The target was the TonB C-terminal domain-containing protein from Caulobacter, and its sequence was: MLGLAIAAISGACNAAETARAVKPSEWRARPSGDMASRYYPDRAQRMEVGGQAVVDCRIGPEGKLEDCKVLSESPAEYGFGEAAIRLTKFMELAPPSEKDKRKGRMRRIIPVGFAVPRS
The binder was a nanobody (VHH), which started as: QVQLQESGGGLVQPGGSLRLSCAASGSIANAAQLGWYRQPPGKQREWVATIAILDIKDYADSVKGRFAISRDNAKNTVYLQMNDLKPEDTAVYYCNAEVNFRQSWGQGTQVTVSS

A model of the two together, with the target as the first chain:
């Protein structure tokens, strides 16, 4: 009885969107090195600290990134996660493939590496 | 800017193995991605393997199960273990690093698999 009622609500069920790592071939646009320097966290630059962040973003219909979340940053408390989020506005990926759409793989895990700017 | 230098290429028979090394002159600890690409004779450079932040590894379908990428941060080095080599693996192999969205490339090392 209960199982039949669940089956009757079919069709509108949204599978949870899943993430996979971005592939090198998916990049259509990257932030420039100058943009990466402009968005370098102020405290990290003053303290001459490099770092890394990993973000999880949904790919919009034109390959623009949306709904971005910080998965990790290292070291903590230098603002690398927030900097990575700001930089996502300058990123563009290929739209999801038909295979990705069928599997609900509409999100990408994007690593961002920061080396102290030298100028 | 990270400078990269590959080594470990050579001539090997089909079914053989080689281990490529890529030594970096600057720290790779904060690279977003480190990778191996190859350029077969007369063809465009193609992606082979990537190791990213959190040791997330990925491989081209043509090398899955045969190649393994790894890194040793203490030695500032990236490796590509290549097993069960085939003639179609013949190429110049390039190491790549991405930091601050800048790509750095090594000079390449020749791998030749001859029957």
């Amino acid at each position: 009885m209960l199982g039949l009622a669940i089956a009757a609500i079919s069709g509108a069920c949204n599978a949870a969107e899943t993430a996979r790592a971005v592939k090198p071939s998916e990049w259509r646009a990257r932030p420039s090195g100058d943009m990466a320097s402009r968005y370098y966290p102020d405290r990290a630059q003053r303290m001459e600290v490099g770092g890394q962040a990993v973000v999880d973003c949904r790919i919009g219909p034109e390959g623009k990134l949306e709904d971005c979340k910080v998965l990790s940053e290292s070291p903590a408390e230098y603002g690398f996660g927030e900097a990575a989020i700001r930089l996502t506005k300058f990123m563009e990926l290929a739209p999801p493939s038909e295979k990705d759409k069928r599997k609900g793989r509409m999100r990408r895990i994007i690593p961002v590496g920061f080396a102290v700017p030298r100028s | 800017q990270v400078q990269l230098q590959e080594s470990g290429g050579g001539l090997v028979q089909p079914g053989g193995s080689l281990r490529l090394s890529c030594a970096a002159s600057g720290s790779i600890a904060n690279a977003a991605q480190l990778g191996w690409y190859r350029q077969p004779p007369g063809k465009q450079r193609e992606w082979v393997a990537t190791i990213a932040i959190l040791d997330i590894k990925d491989y081209a379908d043509s090398v899955k199960g045969r190649f393994a990428i790894s890194r040793d941060n203490a030695k500032n080095t990236v490796y590509l273990q290549m097993n069960d080599l085939k003639p179609e693996d013949t190429a110049v192999y390039y190491c790549n690093a991405e930091v601050n969205f800048r790509q750095s490339w090594g000079q390449g090392t020749q791998v030749t698999v001859s029957s």

The labels for better and worse binding, like the structures, came from computed predictions of interface quality; nothing here was tested at the bench.

The site on the target combined two strand segments, around Gly51 to Val54 and Pro111 to Phe114, with a loop and helix start running from Lys23 to Gly33. Much of it was nonpolar, but Lys23 and Arg30 gave it positive charge. In the starting model, the binder's CDR1 lay near target Gly51, Pro111 and Val112. Its CDR2 residues Ile53 and Leu54 covered target Gln52, Val54 and Pro111, while Asp58 paired with target Lys23. In CDR3, binder Glu98 formed a salt bridge with target Arg30, Asn100 bonded to the backbone of target Gly113 and Ala115, and Phe101 sat among target Arg30, Pro31, Met91 and Val112.

The first variant was A29F+N100M, in CDR1 and CDR3. After these substitutions, the predicted affinity for the target was higher. Phe29 found no steady partner on the target. Asn100 had touched target Phe114 and Ala115; Met100 kept those contacts and the backbone bond to Gly113, and added Ala36, Ser37 and Tyr40. A longer, nonpolar side chain probably suited this surface better, though the pair was not separated. Both substitutions were carried forward.

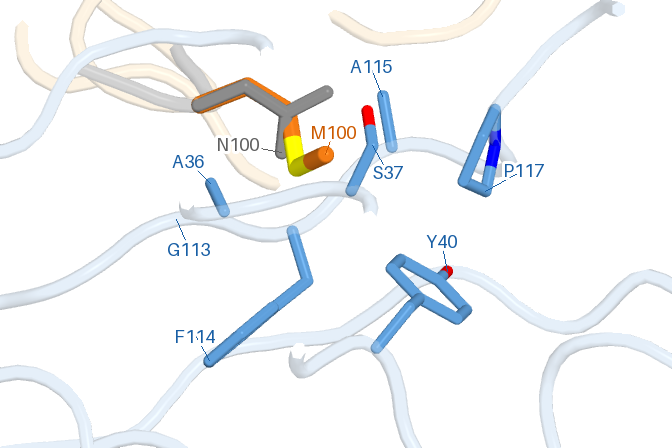
Close-up of N100M, with the old side chain in gray, the new one in orange and target residues in blue, including Ala36, Ser37, Tyr40, Phe114 and Ala115. Throughout, dashed lines are the polar contacts of just the one model drawn; the text goes by what most predictions agree on, which may be fewer bonds.

Next came A52T+I53L+V99R, two changes in CDR2 and one in CDR3. This variant was likely to bind the target about as well as the working design, by the same predictions. Leu53 kept target Gln52 and Pro111 but lost Val54, Thr52 had only marginal contact with Pro111, and Arg99 kept just Ala115. The pose moved, and Asp58 lost its salt bridge with target Lys23, while Phe29 gained contacts with Gly51 and Gln52. Gains and losses may have balanced. The working design stayed as it was.

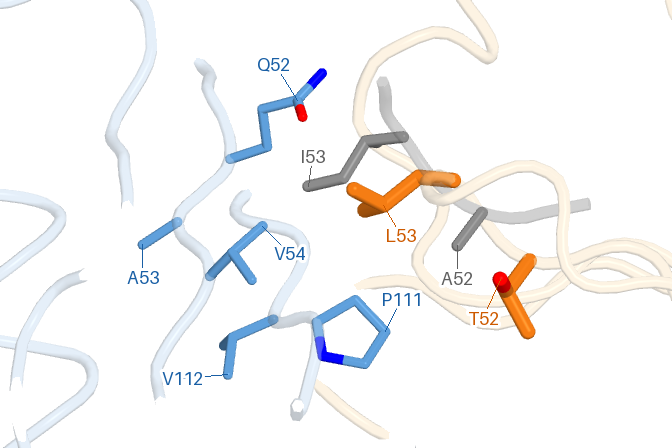
Close-up of I53L and A52T, with target residues Gln52, Ala53, Val54, Pro111 and Val112.

A single CDR3 substitution followed, E98M. With it introduced, what the model showed was much looser predicted binding. Glu98 had held target Arg30 through a salt bridge; Met98 still lay against Arg30 but carried no charge to pair with it. Binder Ala32 and Leu54 picked up nonpolar contacts elsewhere, without rescuing the variant. The likeliest reason is the lost charge pairing. Glu98 was kept.

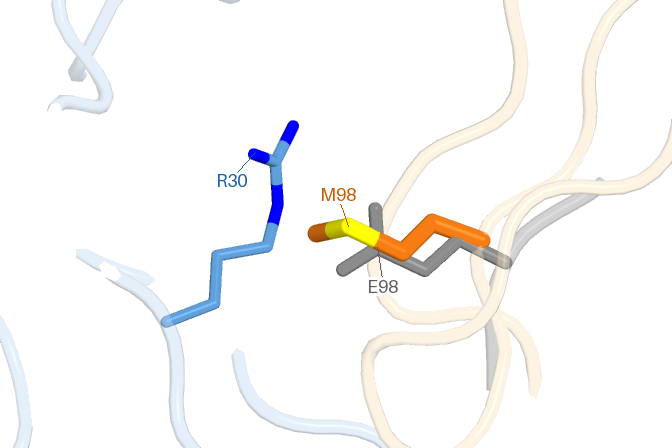
Close-up of E98M beside target residue Arg30.

E98W+V99L+F101L then changed three neighbors in CDR3. Together they were expected to weaken the complex with the target. Trp98 left Arg30 for target Val22, Pro24, Trp27 and Pro111, and Leu99 moved to Pro111, Val112 and Gly113. Leu101 made only glancing contact where Phe101 had rested on Pro31, Ala36, Met91 and Val112. The whole pose differed, so the blame cannot be assigned to one residue. None of the three was kept.

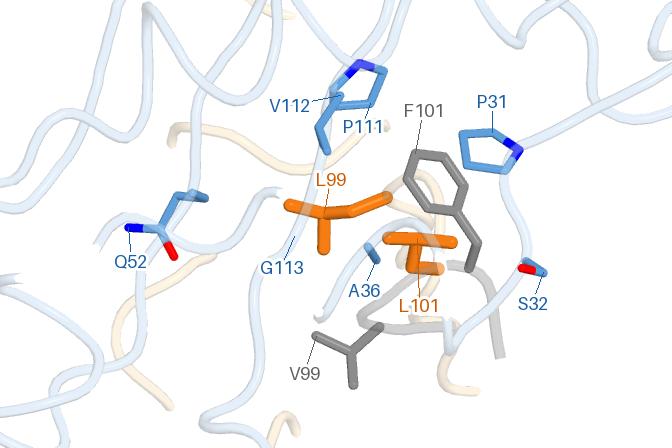
Close-up of F101L and V99L, with target residues including Pro31, Ala36, Pro111, Val112 and Gly113.

I53N+V99W+M100Y put a polar residue in CDR2 and two large aromatics in CDR3. After these substitutions, the predicted affinity was far lower. The old residues had covered target Gln52 to Val54, Pro111, and the stretch from Gly113 to Ala115, along with Ala36, Ser37 and Tyr40. The model could not place the new side chains reliably, so their contacts explain nothing, and the three effects remain tangled. The working design was unchanged.

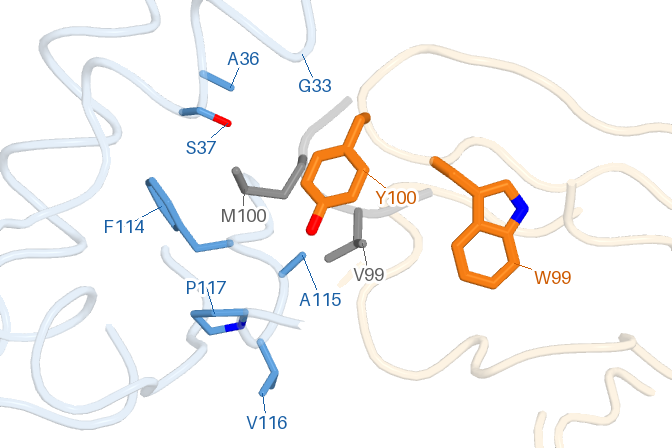
Close-up of M100Y and V99W, with target residues including Ala36, Ser37, Phe114 and Ala115.

A31F enlarged a small CDR1 residue. The variant was likely to bind the target more avidly than the working design, again as a prediction. Ala31 had made only slight contact with target Gly50 to Gln52 region residues and with Gly113 and Phe114; Phe31 settled against Gly50 and Gly51. Binder Ile56 lost its contact with target Val54. The larger nonpolar surface over the two glycines probably outweighed that loss. Phe31 joined the working design.

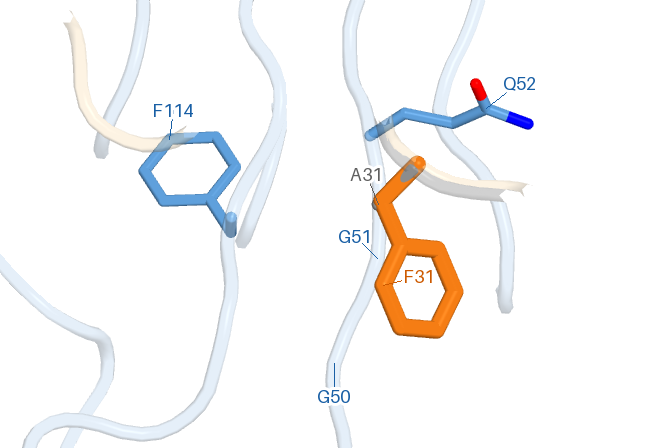
Close-up of A31F, with target residues Gly50, Gly51, Gln52 and Phe114.

M100T tested CDR3 position 100 alone. With it introduced, the model gave much looser predicted binding. Thr100 kept the backbone bond to target Gly113 and even gained a side-chain hydrogen bond to the backbone of Ala115, but it held only Ala36 and Phe114 of Met100's five packing partners. The salt bridge between binder Asp58 and target Lys23 was also lost. The shorter side chain probably covered too little surface. Met100 stayed.

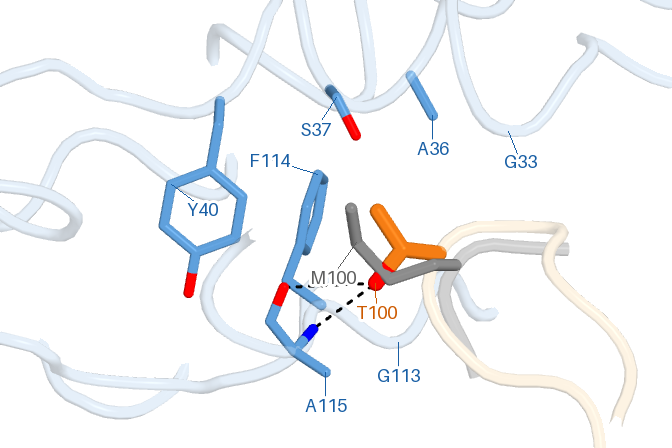
Close-up of M100T, with target residues including Ala36, Ser37, Tyr40, Phe114 and Ala115.

M100T+F101G shortened two adjacent CDR3 residues. The pair was expected to weaken the complex greatly. Thr100 kept its backbone bond to target Gly113 but packed only on Pro31 and Ala36, while Gly101, with no side chain, merely grazed the loop from Pro31 to Gly33 and Ala36. The pose shifted and the Asp58 to Lys23 salt bridge disappeared. Lost nonpolar cover is the likely cause, shared between the two positions. Both were discarded.

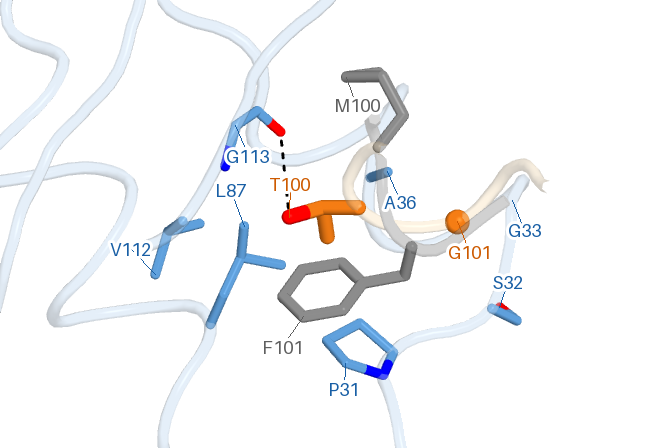
Close-up of M100T and F101G, with target residues including Pro31, Gly33, Ala36, Val112 and Gly113.

F31A+K57I+M100N touched CDR1, CDR2 and CDR3 at once. After these substitutions, the predicted affinity for the target was lower. Ala31 gave up the packing on target Gly50 and Gly51. Residue 57 had no steady contact either way. Asn100 retained the backbone bond to Gly113 and bonded to the backbone of Ala115, but lost Ser37, Tyr40 and Phe114. Reduced nonpolar cover at positions 31 and 100 fits the result, without dividing it between them. The working design stood.

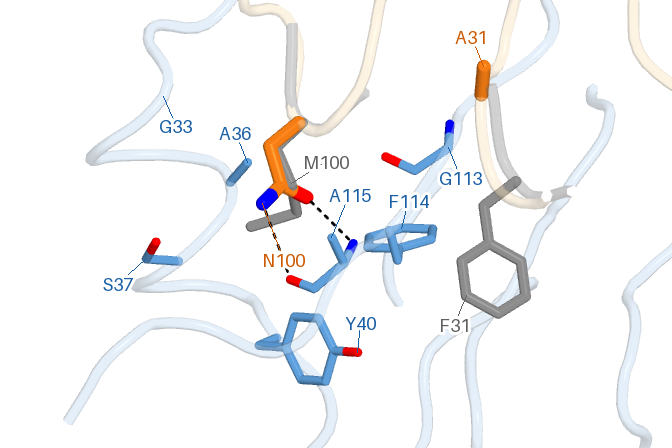
Close-up of M100N and F31A, with target residues including Ala36, Ser37, Tyr40, Gly113 and Phe114.

Y59H+R102Y paired the edge of CDR2 with the end of CDR3. The variant was likely to bind the target far less avidly than the working design. Tyr59 had only brushed target Lys23, and His59 found nothing steady. Arg102 had lain on target Gly33, bonded to its backbone and paired with the negative charge of Asp34; Tyr102 kept none of this. The lost charge pairing is a plausible reason, though two substitutions were made. Neither was kept.

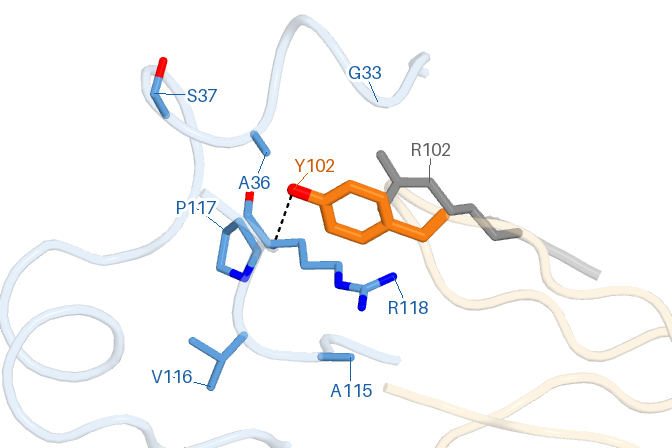
Close-up of R102Y, with target residues including Gly33, Ala36, Ser37 and Ala115.

I53V+F101E trimmed a CDR2 side chain and put a negative charge in CDR3. With both introduced, the model showed much looser predicted binding. Ile53 had covered target Gln52 to Val54 and Pro111, and Phe101 had covered Pro31, Ala36, Met91 and Val112. Neither replacement could be placed with confidence. A charge among those mostly nonpolar residues would be unfavorable, but the contacts cannot confirm that this was the cause. The previous residues stayed.

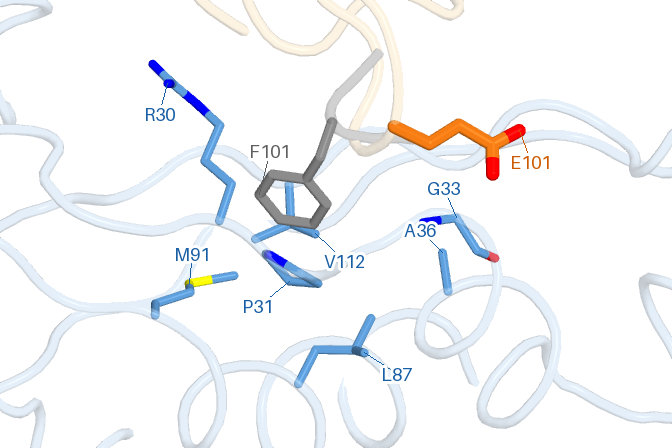
Close-up of F101E, with target residues including Arg30, Pro31, Ala36, Met91 and Val112.

A52M+I53V+L54I reworked three consecutive CDR2 residues. Together they were expected to strengthen the complex with the target. Met52 reached Ala21 and Ile109 as well as Pro111, which Ala52 had already touched. Val53 kept only Gln52 of Ile53's partners, while Ile54 packed firmly on Val54. Binder Ile56 also gained Ile109. The added nonpolar contact probably helped, but the three were never tested apart. All were carried forward.

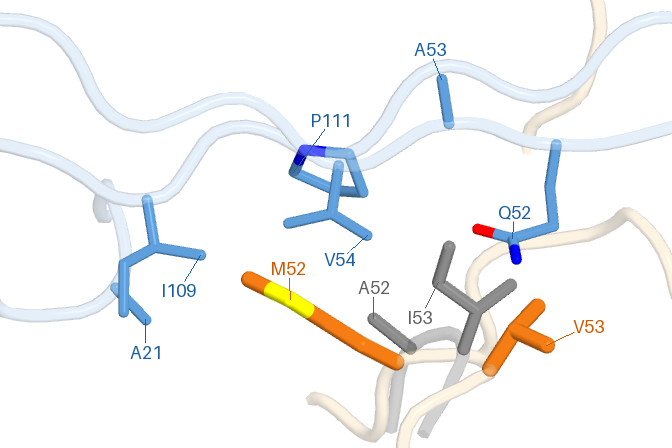
Close-up of I53V and A52M, with target residues including Ala21, Gln52, Val54, Ile109 and Pro111.

V53G+D58I+R102M removed one CDR2 side chain and two charges. After these substitutions, the predicted affinity was lower. Gly53 hardly met target Gln52. Ile58 still packed on Ala21 but could not pair with Lys23, and Met102 still lay on Gly33 but could not pair with Asp34. Binder Met52, Ile54 and Ile56 lost contacts too. Two missing salt bridges offer a reasonable explanation, though not a separable one. The working design remained.

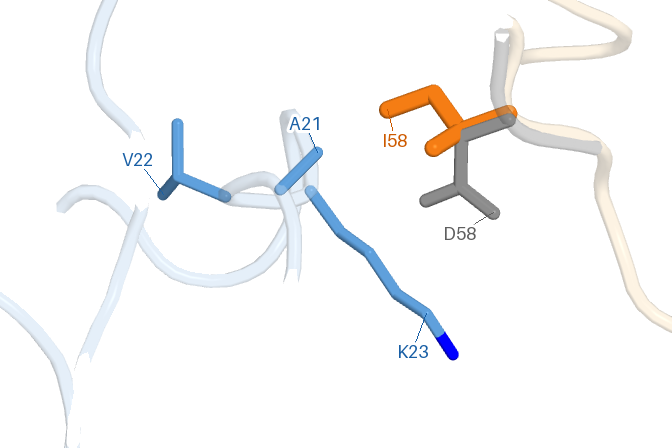
Close-up of D58I, with target residues Ala21, Val22 and Lys23.

Y59L changed one residue at the edge of CDR2. The variant was likely to bind the target about as well as the working design. Tyr59 had come only marginally near target Lys23, and Leu59 did the same. With so little contact before or after, the residue's identity probably mattered little. Tyr59 was retained.

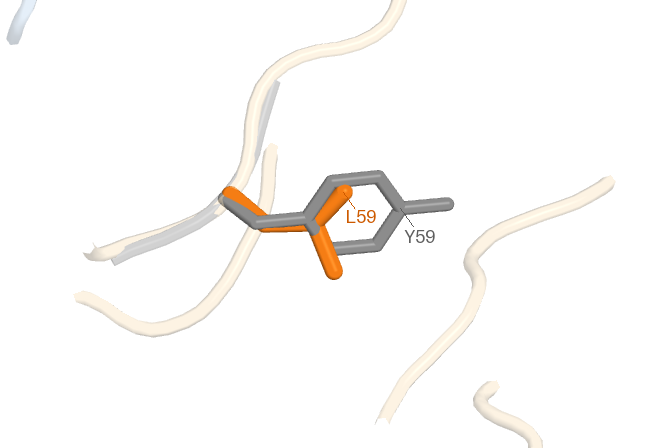
Close-up of Y59L, where no target residue lies close enough to be drawn.

R102F isolated the end of CDR3. With it introduced, what the model showed was looser predicted binding. Arg102 had packed on target Gly33 and formed a salt bridge with Asp34; Phe102 made no steady contact with the target. An uncharged ring cannot replace that ionic pairing, which probably accounts for the loss. Arg102 was kept.

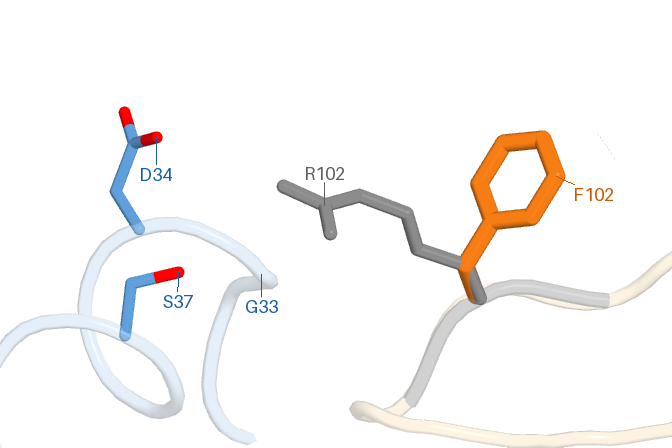
Close-up of R102F, with target residues Gly33, Asp34 and Ser37.

F101S replaced the CDR3 aromatic with a small polar residue. It was expected to weaken the complex greatly. Phe101 had packed on target Pro31, Ala36, Met91 and Val112, whereas Ser101 only skimmed Pro31 to Gly33. Neighboring Met100 shifted as well, gaining Leu87 and Gly113 but losing Ser37, Tyr40 and Ala115. The small side chain probably left nonpolar surface uncovered. Phe101 stayed.

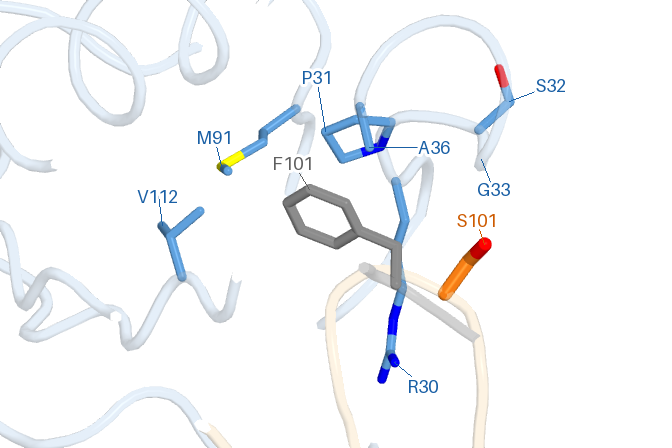
Close-up of F101S, with target residues including Pro31, Gly33, Ala36, Met91 and Val112.

The best design overall was therefore the one carrying A29F, A31F, A52M, I53V, L54I and N100M, predicted to bind far better than the start: QVQLQESGGGLVQPGGSLRLSCAASGSIFNFAQLGWYRQPPGKQREWVATIMVIDIKDYADSVKGRFAISRDNAKNTVYLQMNDLKPEDTAVYYCNAEVMFRQSWGQGTQVTVSS

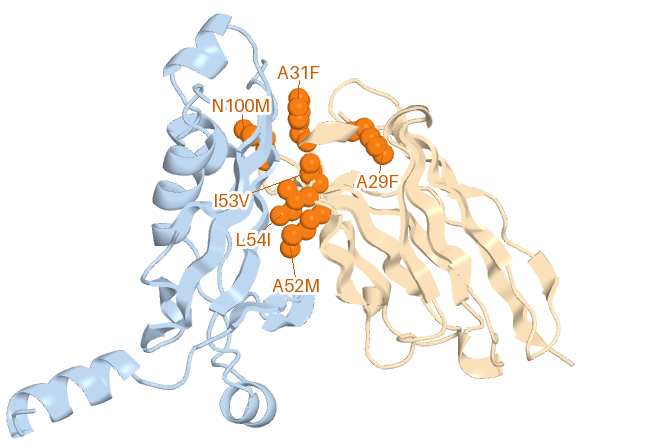
The whole final complex, with the target in pale blue, the binder in pale orange and the side chains that differ from the start as orange spheres.

The predictions favored a binder that covered this target's nonpolar patches and answered its charges. CDR3 carried the clearest requirements. Position 98 needed a negative charge for target Arg30, since methionine alone there was far worse. Position 100 favored methionine's long nonpolar side chain across Ala36 to Tyr40 and Phe114 to Ala115; threonine alone was far worse, even with its backbone bond to Gly113 intact. Position 101 favored phenylalanine against Pro31, Ala36, Met91 and Val112. Serine alone was far worse, and glycine, leucine and glutamate all appeared in losing combinations. Position 102 favored arginine, which paired with target Asp34.

In CDR1, phenylalanine at position 31 suited target Gly50 and Gly51. In CDR2, Met52, Val53 and Ile54 worked as a set against Gln52, Val54, Ile109 and Pro111, with individual credit unresolved. Asp58 matched the positive charge of Lys23, but its value is less certain: one variant lost that salt bridge and still ranked about the same. Position 59 tolerated leucine and seems a poor place to seek gains.

What to avoid, on these predictions, is shortening the side chains at 100 and 101, or giving up the charges at 98 and 102. An extra hydrogen bond did not make up for lost nonpolar cover at position 100.